# Reading the interface between a minibinder and an ECF sigma factor

The target is an RNA polymerase sigma-70 factor of the ECF subfamily from Reichenbachiella, possibly one domain of it: MSHTLDQNHLDQNFKVLYFEYYATAQRTAMYVLKQADAAEDVAQNVFLKLWDKRDQLDQLNNPKAYIIQMARNGALDVIKKVAHLSEEHIPLVFEEEFADESVENEEMRQAIEKAVAELSPKCRLVFSLSRFEGLSNSEIAEHLDVSIRTVETQISNALKSFRTDLRHYFVEFLGWVIFVASQSIS

The starting design is a 93-residue minibinder: SRRLVEILEFVLLYGTIVIEQDDITDEELMEIVKKIIMALKALFKLIPESASYYQVIKDGIKELEDLYNAGNTNKENYIEVLDIMLKAVRKEL

This is the structural model for those sequences.
Amino acid sequence: MSHTLDQNHLDQNFKVLYFEYYATAQRTAMYVLKQADAAEDVAQNVFLKLWDKRDQLDQLNNPKAYIIQMARNGALDVIKKVAHLSEEHIPLVFEEEFADESVENEEMRQAIEKAVAELSPKCRLVFSLSRFEGLSNSEIAEHLDVSIRTVETQISNALKSFRTDLRHYFVEFLGWVIFVASQSIS
Amino acid sequence: SRRLVEILEFVLLYGTIVIEQDDITDEELMEIVKKIIMALKALFKLIPESASYYQVIKDGIKELEDLYNAGNTNKENYIEVLDIMLKAVRKEL
């Protein structure tokens, strides 16, 4: 009876973290790896490790930061272990085809994805957490265990590496938005 | 309306990314901001008054216009307004 209740509490603590943070781990790994299957494997391994330590989960001061760190480290380990990825002969796995977007919207999204994909893995992670996840610089610094200056530098580096043609694609996209929105009113 | 929120987020997010680039000139900034304002005004006509972000977008467009009409070339002032609007839109996603 007592052992059964203890197991139920440990399982429930794990389930709460899984339900809350699995997608966070997967997205973190995806920002580093740019490969959905590998990112899924990293996320699964993060939660396998958390399951093994489920009697210690209530000792985590910041579970979100811990999970982000594990996903980052797991993804970086994949890069180190798979030399073929770092040597480019492994094709980059881009997102599945999206069938209902306009040509202008598609071109802008591809330009952004390409610009972000060309960042180094660490720079890409910091930028993506900032712009796509909406984390503050202090939250990123805490979650990744780096200085706020490092976060600021990585974001600045990302913006510097983006090309002038990104501005041209964005202006074309805005023209499309203006046109479509005007037609919806008519 | 989910589609409208997604388009609004796209305009606001990538507008800030583009404006933040180090090599943007004052001339390019002003041209891009003008087009952002035009796009936001067109989208705003589609926003119902009941939307939680309605007033924030309305006020943000006004502030962007005021900055633009004053000839302000300090990109940080535009980024600040766009970020406030973006946060309001993201609450719906």

The site is largely helical. Binder helices 1 and 2 cover hydrophobic target residues including F127, F132, F170, F173 and V177, the loop between them meets target residues from K160 to R167, and helix 4 reaches R131. Every residue named here with a number above 93 is the target's, and the rest are the binder's.

All structures and outcomes here are model predictions, untested by experiment. Each design is made from, and compared with, the best design so far.

## Helix 1 and the loop

Problem: V11 in helix 1 packs against target F173 and L174, while loop residue D23 hydrogen-bonds to T164 and forms a salt bridge with R167. What does V11F+D23N do?

Solution: This design is expected to be a much weaker binder, and it has no reliable pose. The ring may crowd the interface, or losing the negative charge may loosen the loop.

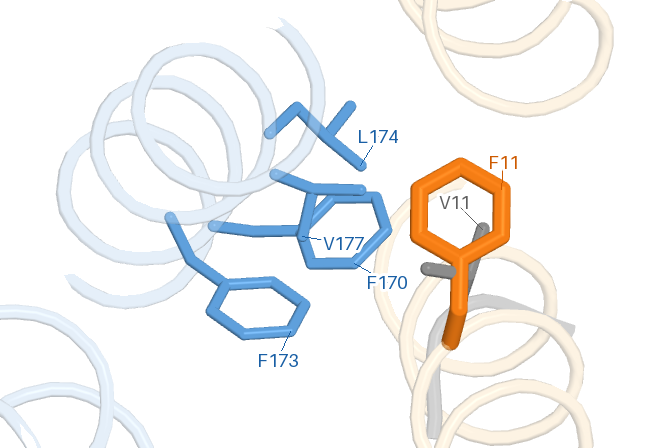
V11F laid onto the earlier pose near F173 and L174, with the old side chain gray, the new one orange and target residues blue. Each close-up shows one of several predicted models, with close polar atoms joined by dashes; a bond that most other predictions lack is treated as absent in the text.

Problem: R3 in helix 1 pairs with target E101. Q21 in the loop hydrogen-bonds to R167 and the backbone of F162 and R163. How does R3Y+Q21W fare?

Solution: It is expected to be a weaker binder. Y3 only grazes A99 and W176, while W21 keeps the F162 bond and lies against F162, R163, T164, L166 and R167. The added packing may not repay the lost polar contacts.

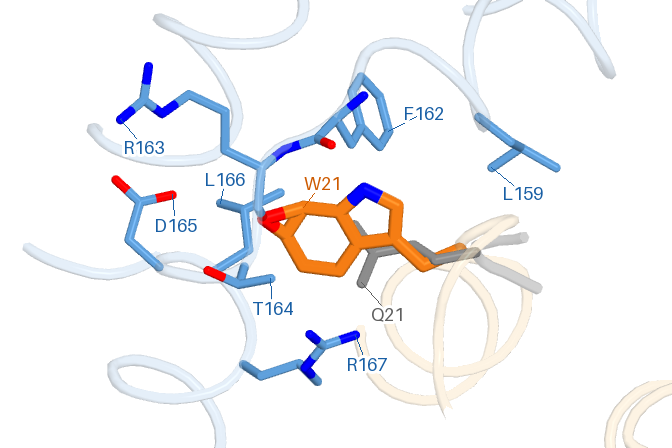
Q21W with target F162, R163, L166 and R167.

## The flanks of helices 1 and 2

Problem: E6 in helix 1 has no steady partner, and K35 in helix 2 rests on target V171 and L174. What follows from E6R+K35Q?

Solution: A stronger binder is expected, and both mutations are carried forward. R6 forms salt bridges with E95 and E97 and packs on F98, while Q35 just brushes L174 and I178. Binder F10 trades M108 for F98, V11 gains V177, and Y14 gains F173. A positive charge plausibly suits this acidic stretch, though neither mutation is tried alone.

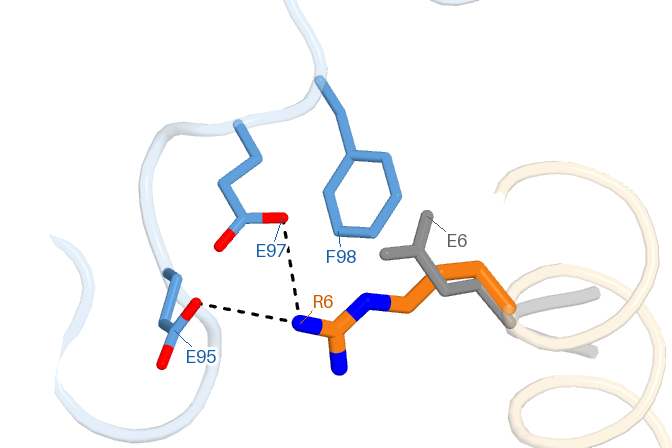
E6R with target E95, E97 and F98.

Problem: A39 in helix 2 sits against target I178. What happens with the longer side chain of A39M?

Solution: The design is expected to be a weaker binder. It adopts a different pose, with M39 on F170, V171 and L174, which suggests that the original arrangement lacks room for methionine.

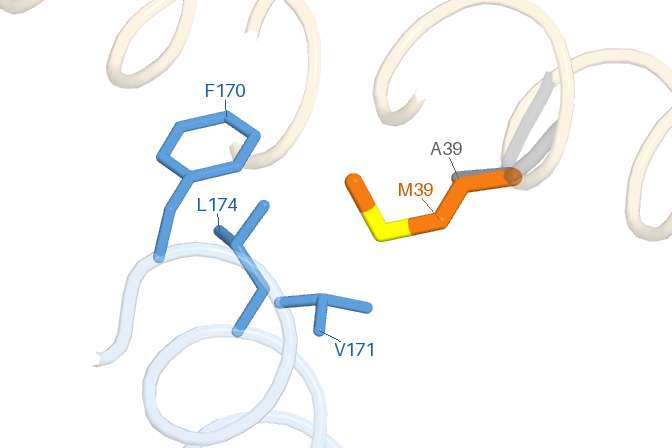
A39M with target F170, V171 and L174, the old binder laid onto the new pose.

Problem: I17 in helix 1 contacts target I112, F127 and F162, and L43 in helix 2 contacts V177. What comes of I17F+L43F?

Solution: Expect a much weaker binder. The pose changes: F17 lies on L159 and K160 with a backbone hydrogen bond to R163, and F43 meets I178. One or both rings may be too bulky for the original fit.

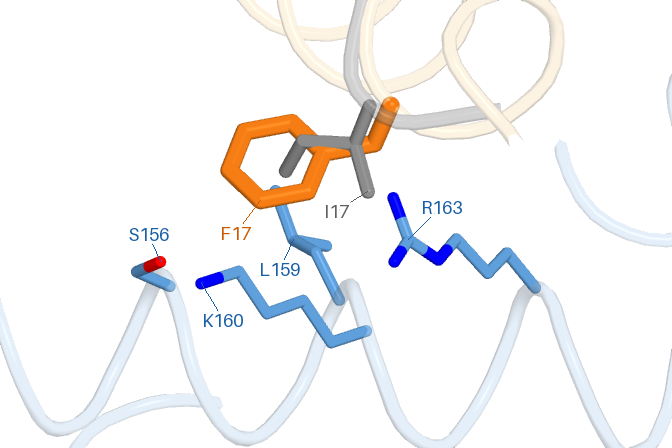
I17F with target L159, K160 and R163, the old binder laid onto the new pose.

Problem: E9 in helix 1 makes no lasting contact with the target. What does the charge reversal E9R do?

Solution: It is expected to be about as strong a binder, and is not kept. R9 finds no steady partner either, probably explaining why its charge matters little. Elsewhere, binder I7 gains W176 and Q21 loses F162.

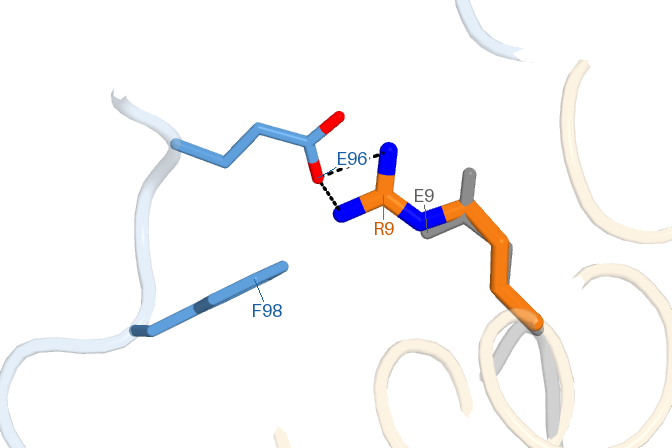
E9R with target E96 and F98.

## Around target R131, F162 and F173

Problem: R90 in helix 4 hydrogen-bonds to the backbone of target R131. How does R90H compare?

Solution: This one is expected to be a weaker binder. H90 hardly reaches R131, and Q21 stops packing on F162. Histidine may be too short to make arginine's bond.

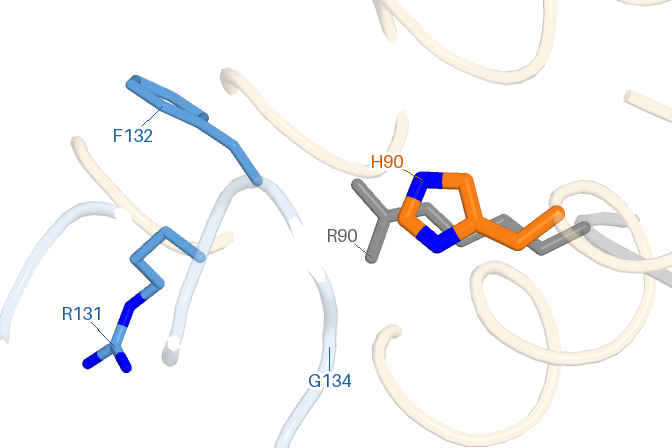
R90H with target R131, F132 and G134.

Problem: Q21 packs on target F162 and hydrogen-bonds to R167 and the backbone of F162 and R163. What is the effect of Q21Y?

Solution: A weaker binder is expected. Y21 packs on F162, L166 and R167 without those bonds, while binder I17 loses I112 and I24 loses R167. A rigid ring may disturb its neighbors' fit.

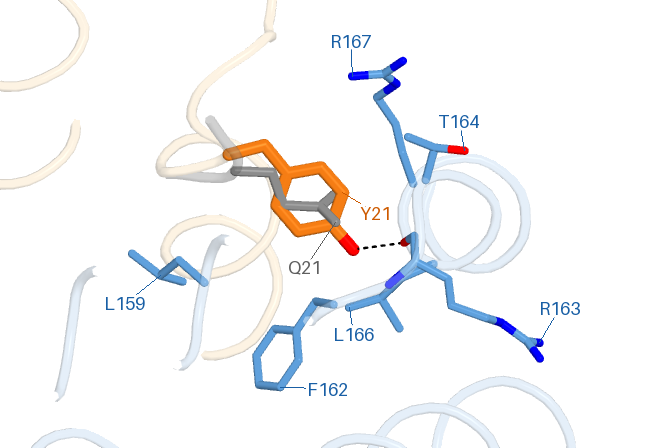
Q21Y with target F162, L166 and R167.

Problem: F10 in helix 1 touches the target's aromatic F94, F98 and F173, and R90 bonds to the R131 backbone. Where does F10L+R90I lead?

Solution: It gives what is expected to be a weaker binder. L10 keeps only F173, I90 merely skims R131, E133 and G134, and Q21 no longer packs on F162. Lost aromatic packing and the lost hydrogen bond could both contribute.

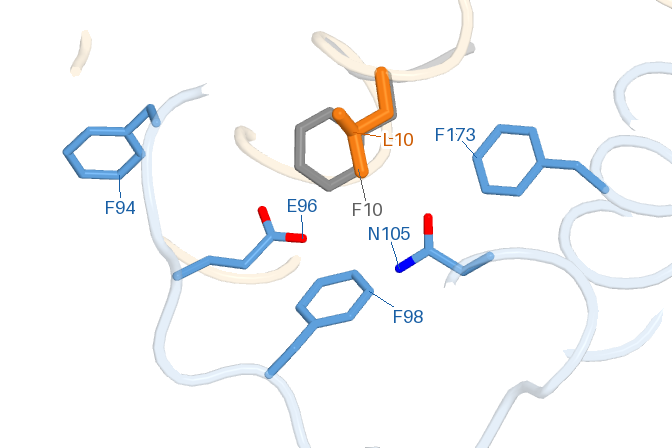
F10L with target F94, F98 and F173.

Problem: V11 now nestles against target F173, L174 and V177, and D23 pairs with R167. What about V11W+D23G?

Solution: The result is expected to be a much weaker binder, with no dependable pose. As with V11F+D23N, an aromatic ring arrives just as a salt bridge is removed, so the two possible causes cannot be separated.

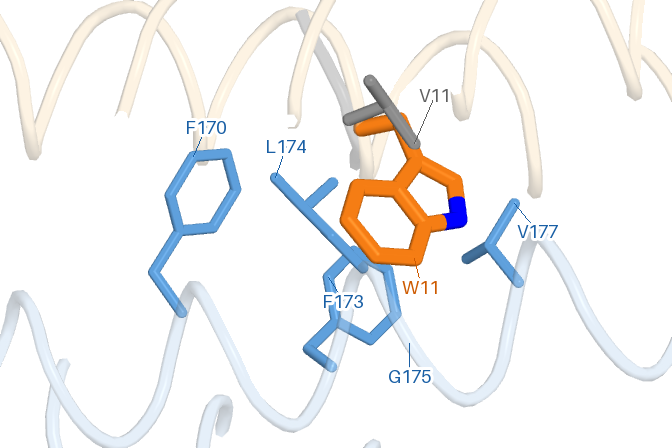
V11W laid onto the earlier pose near target F173, L174 and V177.

Problem: E20 in helix 1 forms a salt bridge with target R131 and packs on L159. What does E20R do?

Solution: It is expected to be a much weaker binder. The pose shifts and R20 has no steady contact. Binder R6 also loses E97, V11 loses V177, and L13 loses R131. Replacing an attractive charge pair with two positive charges is the likely cause.

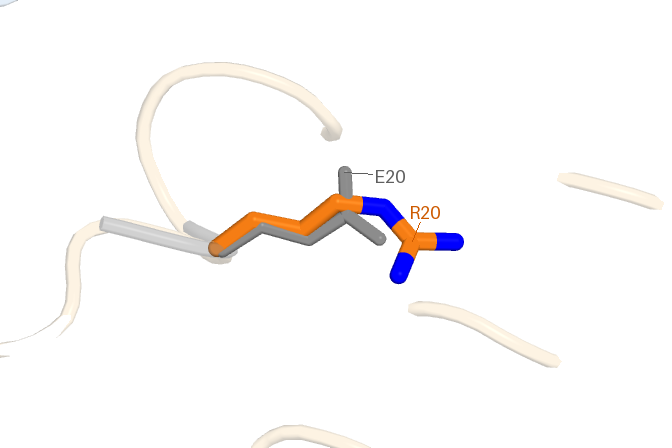
E20R, with the old binder laid onto the new pose and no target residue close enough to draw.

## The hydrophobic center and the loop beside it

Problem: Loop residue I24 leans on target R167, and L43 on V177. How does I24L+L43M turn out?

Solution: This design is expected to be a weaker binder. Both positions keep their partners, so their own contacts do not explain it. Elsewhere, binder F10 and Q21 gain packing on M108 and R167 respectively, but R6 loses E97, V11 loses V177, and Y14 loses F173.

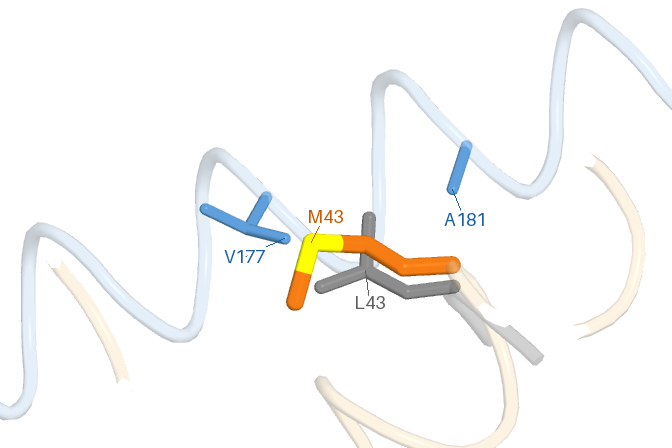
L43M with target V177 and A181.

Problem: I17 sits among target I112, F127 and F162. What happens when I17A shortens it?

Solution: A much weaker binder is expected, and no convincing pose emerges. A lone methyl group probably leaves this hydrophobic pocket underfilled.

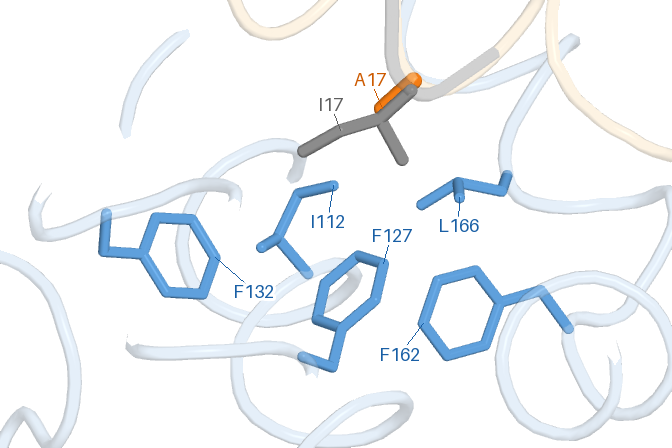
I17A laid onto the earlier pose near target I112, F127 and F162.

Problem: I17 occupies that pocket, while E20 contacts target R131 and L159. What is the outcome of I17E+E20M?

Solution: It is expected to be a much weaker binder, again lacking a reliable pose. The pair would put a charge among hydrophobic residues and remove the charge facing R131, and either could be costly.

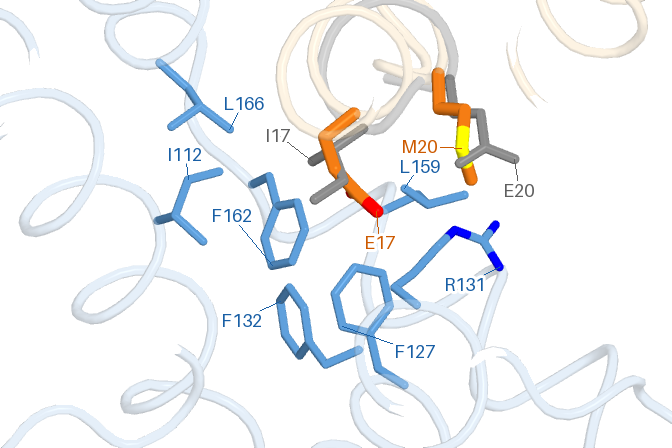
I17E+E20M laid onto the earlier pose near target F127, R131, L159 and F162.

Problem: Q21 still packs on target F162 and hydrogen-bonds to F162, R163 and R167. How does Q21M fare?

Solution: It is expected to be a stronger binder, and Q21M is carried forward. M21 packs on F162, L166 and R167, and the backbones of binder V18, M21 and D22 now hydrogen-bond to R167. The R6–E97 and E28–R167 salt bridges are lost. Tryptophan and tyrosine reach these same target residues, so methionine's advantage may be a slim, flexible chain that lets the loop settle around R167.

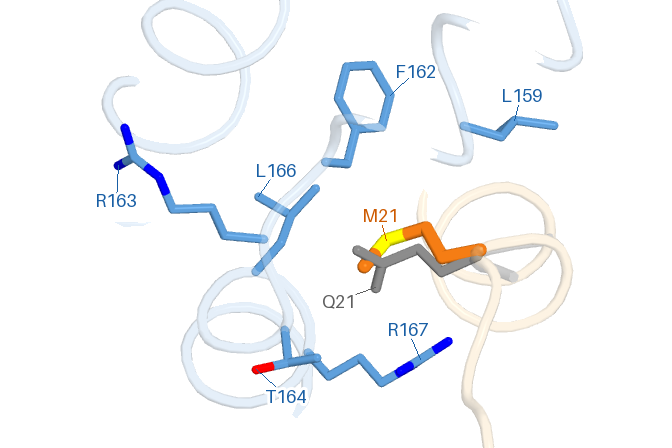
Q21M with target F162, L166 and R167.

## The faces against target F170, R131 and F127

Problem: I32 in helix 2 packs on target R167 and F170, and R90 bonds to the R131 backbone. What does I32Q+R90Y bring?

Solution: Expect a much weaker binder. Y90 keeps the bond, but Q32 only grazes R167, F170 and V171. Binder E28 regains its salt bridge, while V18 loses L166 and both V18 and M21 lose their backbone bonds to R167. Lost packing at position 32 is a plausible cause, though it is not isolated.

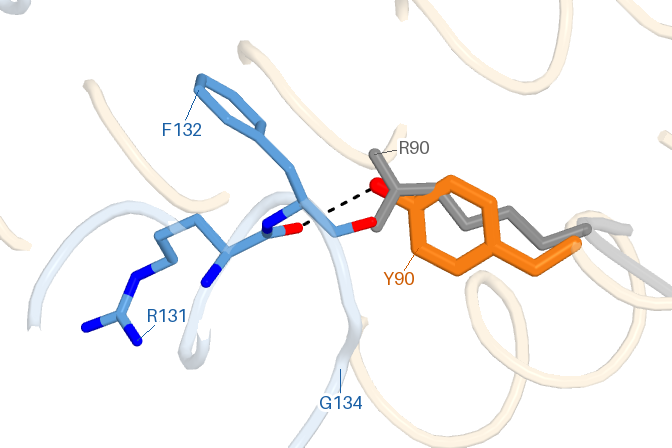
R90Y with target R131, F132 and G134, the old binder laid onto the new pose.

Problem: G15 in helix 1 lightly touches target F170, and R90 holds the R131 backbone. What results from G15K+R90Q?

Solution: The design is expected to be a much weaker binder, without a trustworthy pose. Lysine may not fit where glycine sits, and glutamine may fail to replace arginine.

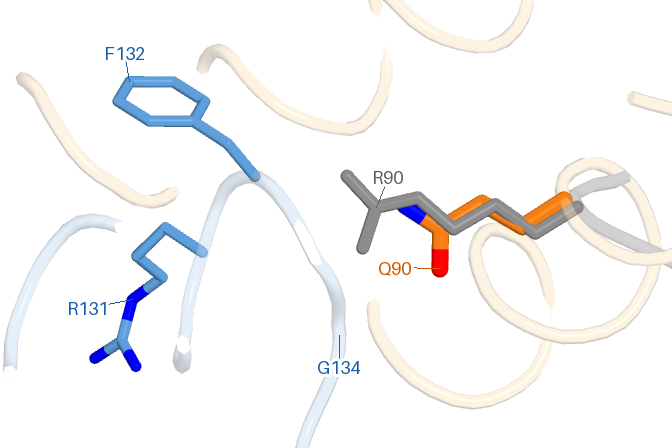
R90Q laid onto the earlier pose near target R131, F132 and G134.

Problem: I7 in helix 1 packs on target V177, and I17 now on F127 and F162. How does I7V+I17L compare?

Solution: It is expected to be a weaker binder. V7 still meets V177, but L17 keeps only F127. Isoleucine's branching may suit the pocket better, although the smaller residue at position 7 could also matter.

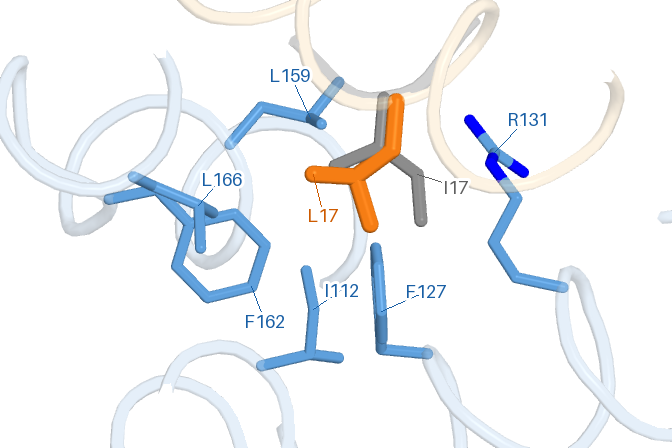
I17L with target F127 and F162.

## The whole interface

The best design overall carries E6R+K35Q+Q21M. It has a confidently predicted interface and is expected to be a much stronger binder than the start.

Its sequence is: SRRLVRILEFVLLYGTIVIEMDDITDEELMEIVKQIIMALKALFKLIPESASYYQVIKDGIKELEDLYNAGNTNKENYIEVLDIMLKAVRKEL

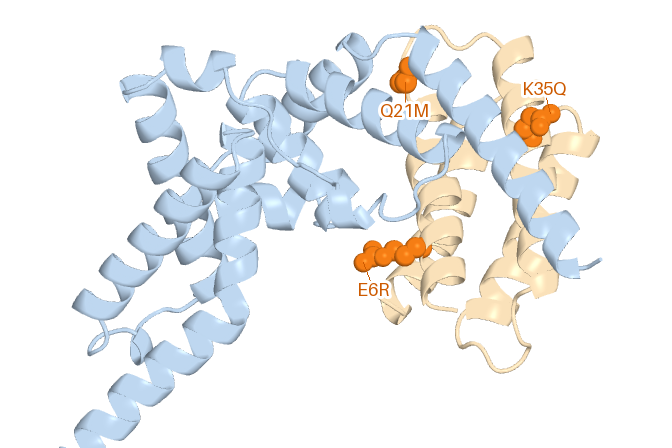
The final complex, with the target pale blue, the binder pale orange and side chains that differ from the start as orange spheres.

The predictions favor a closely fitted hydrophobic face. Binder I17 packs on target F127 and F162, while F10, V11, L13, Y14 and V18 cover the surface formed by I112, F132, L166, F170 and F173. Helix 2 adds I32 and I36 against F170, a small A39 against I178, and L43 against V177.

They also favor an acidic residue at position 20 and arginine at 90, both meeting target R131, and flexible methionine at 21, with nearby backbone groups bonding to R167. R6 and Q35 are favored as a pair, although R6 has no steady contact in the final model.

The clearest changes to avoid are alanine at 17, arginine at 20, tyrosine at 21, methionine at 39 and histidine at 90. Aromatic rings at 11, lysine at 15 and glutamine at 32 are also suspect, but appear only alongside other mutations.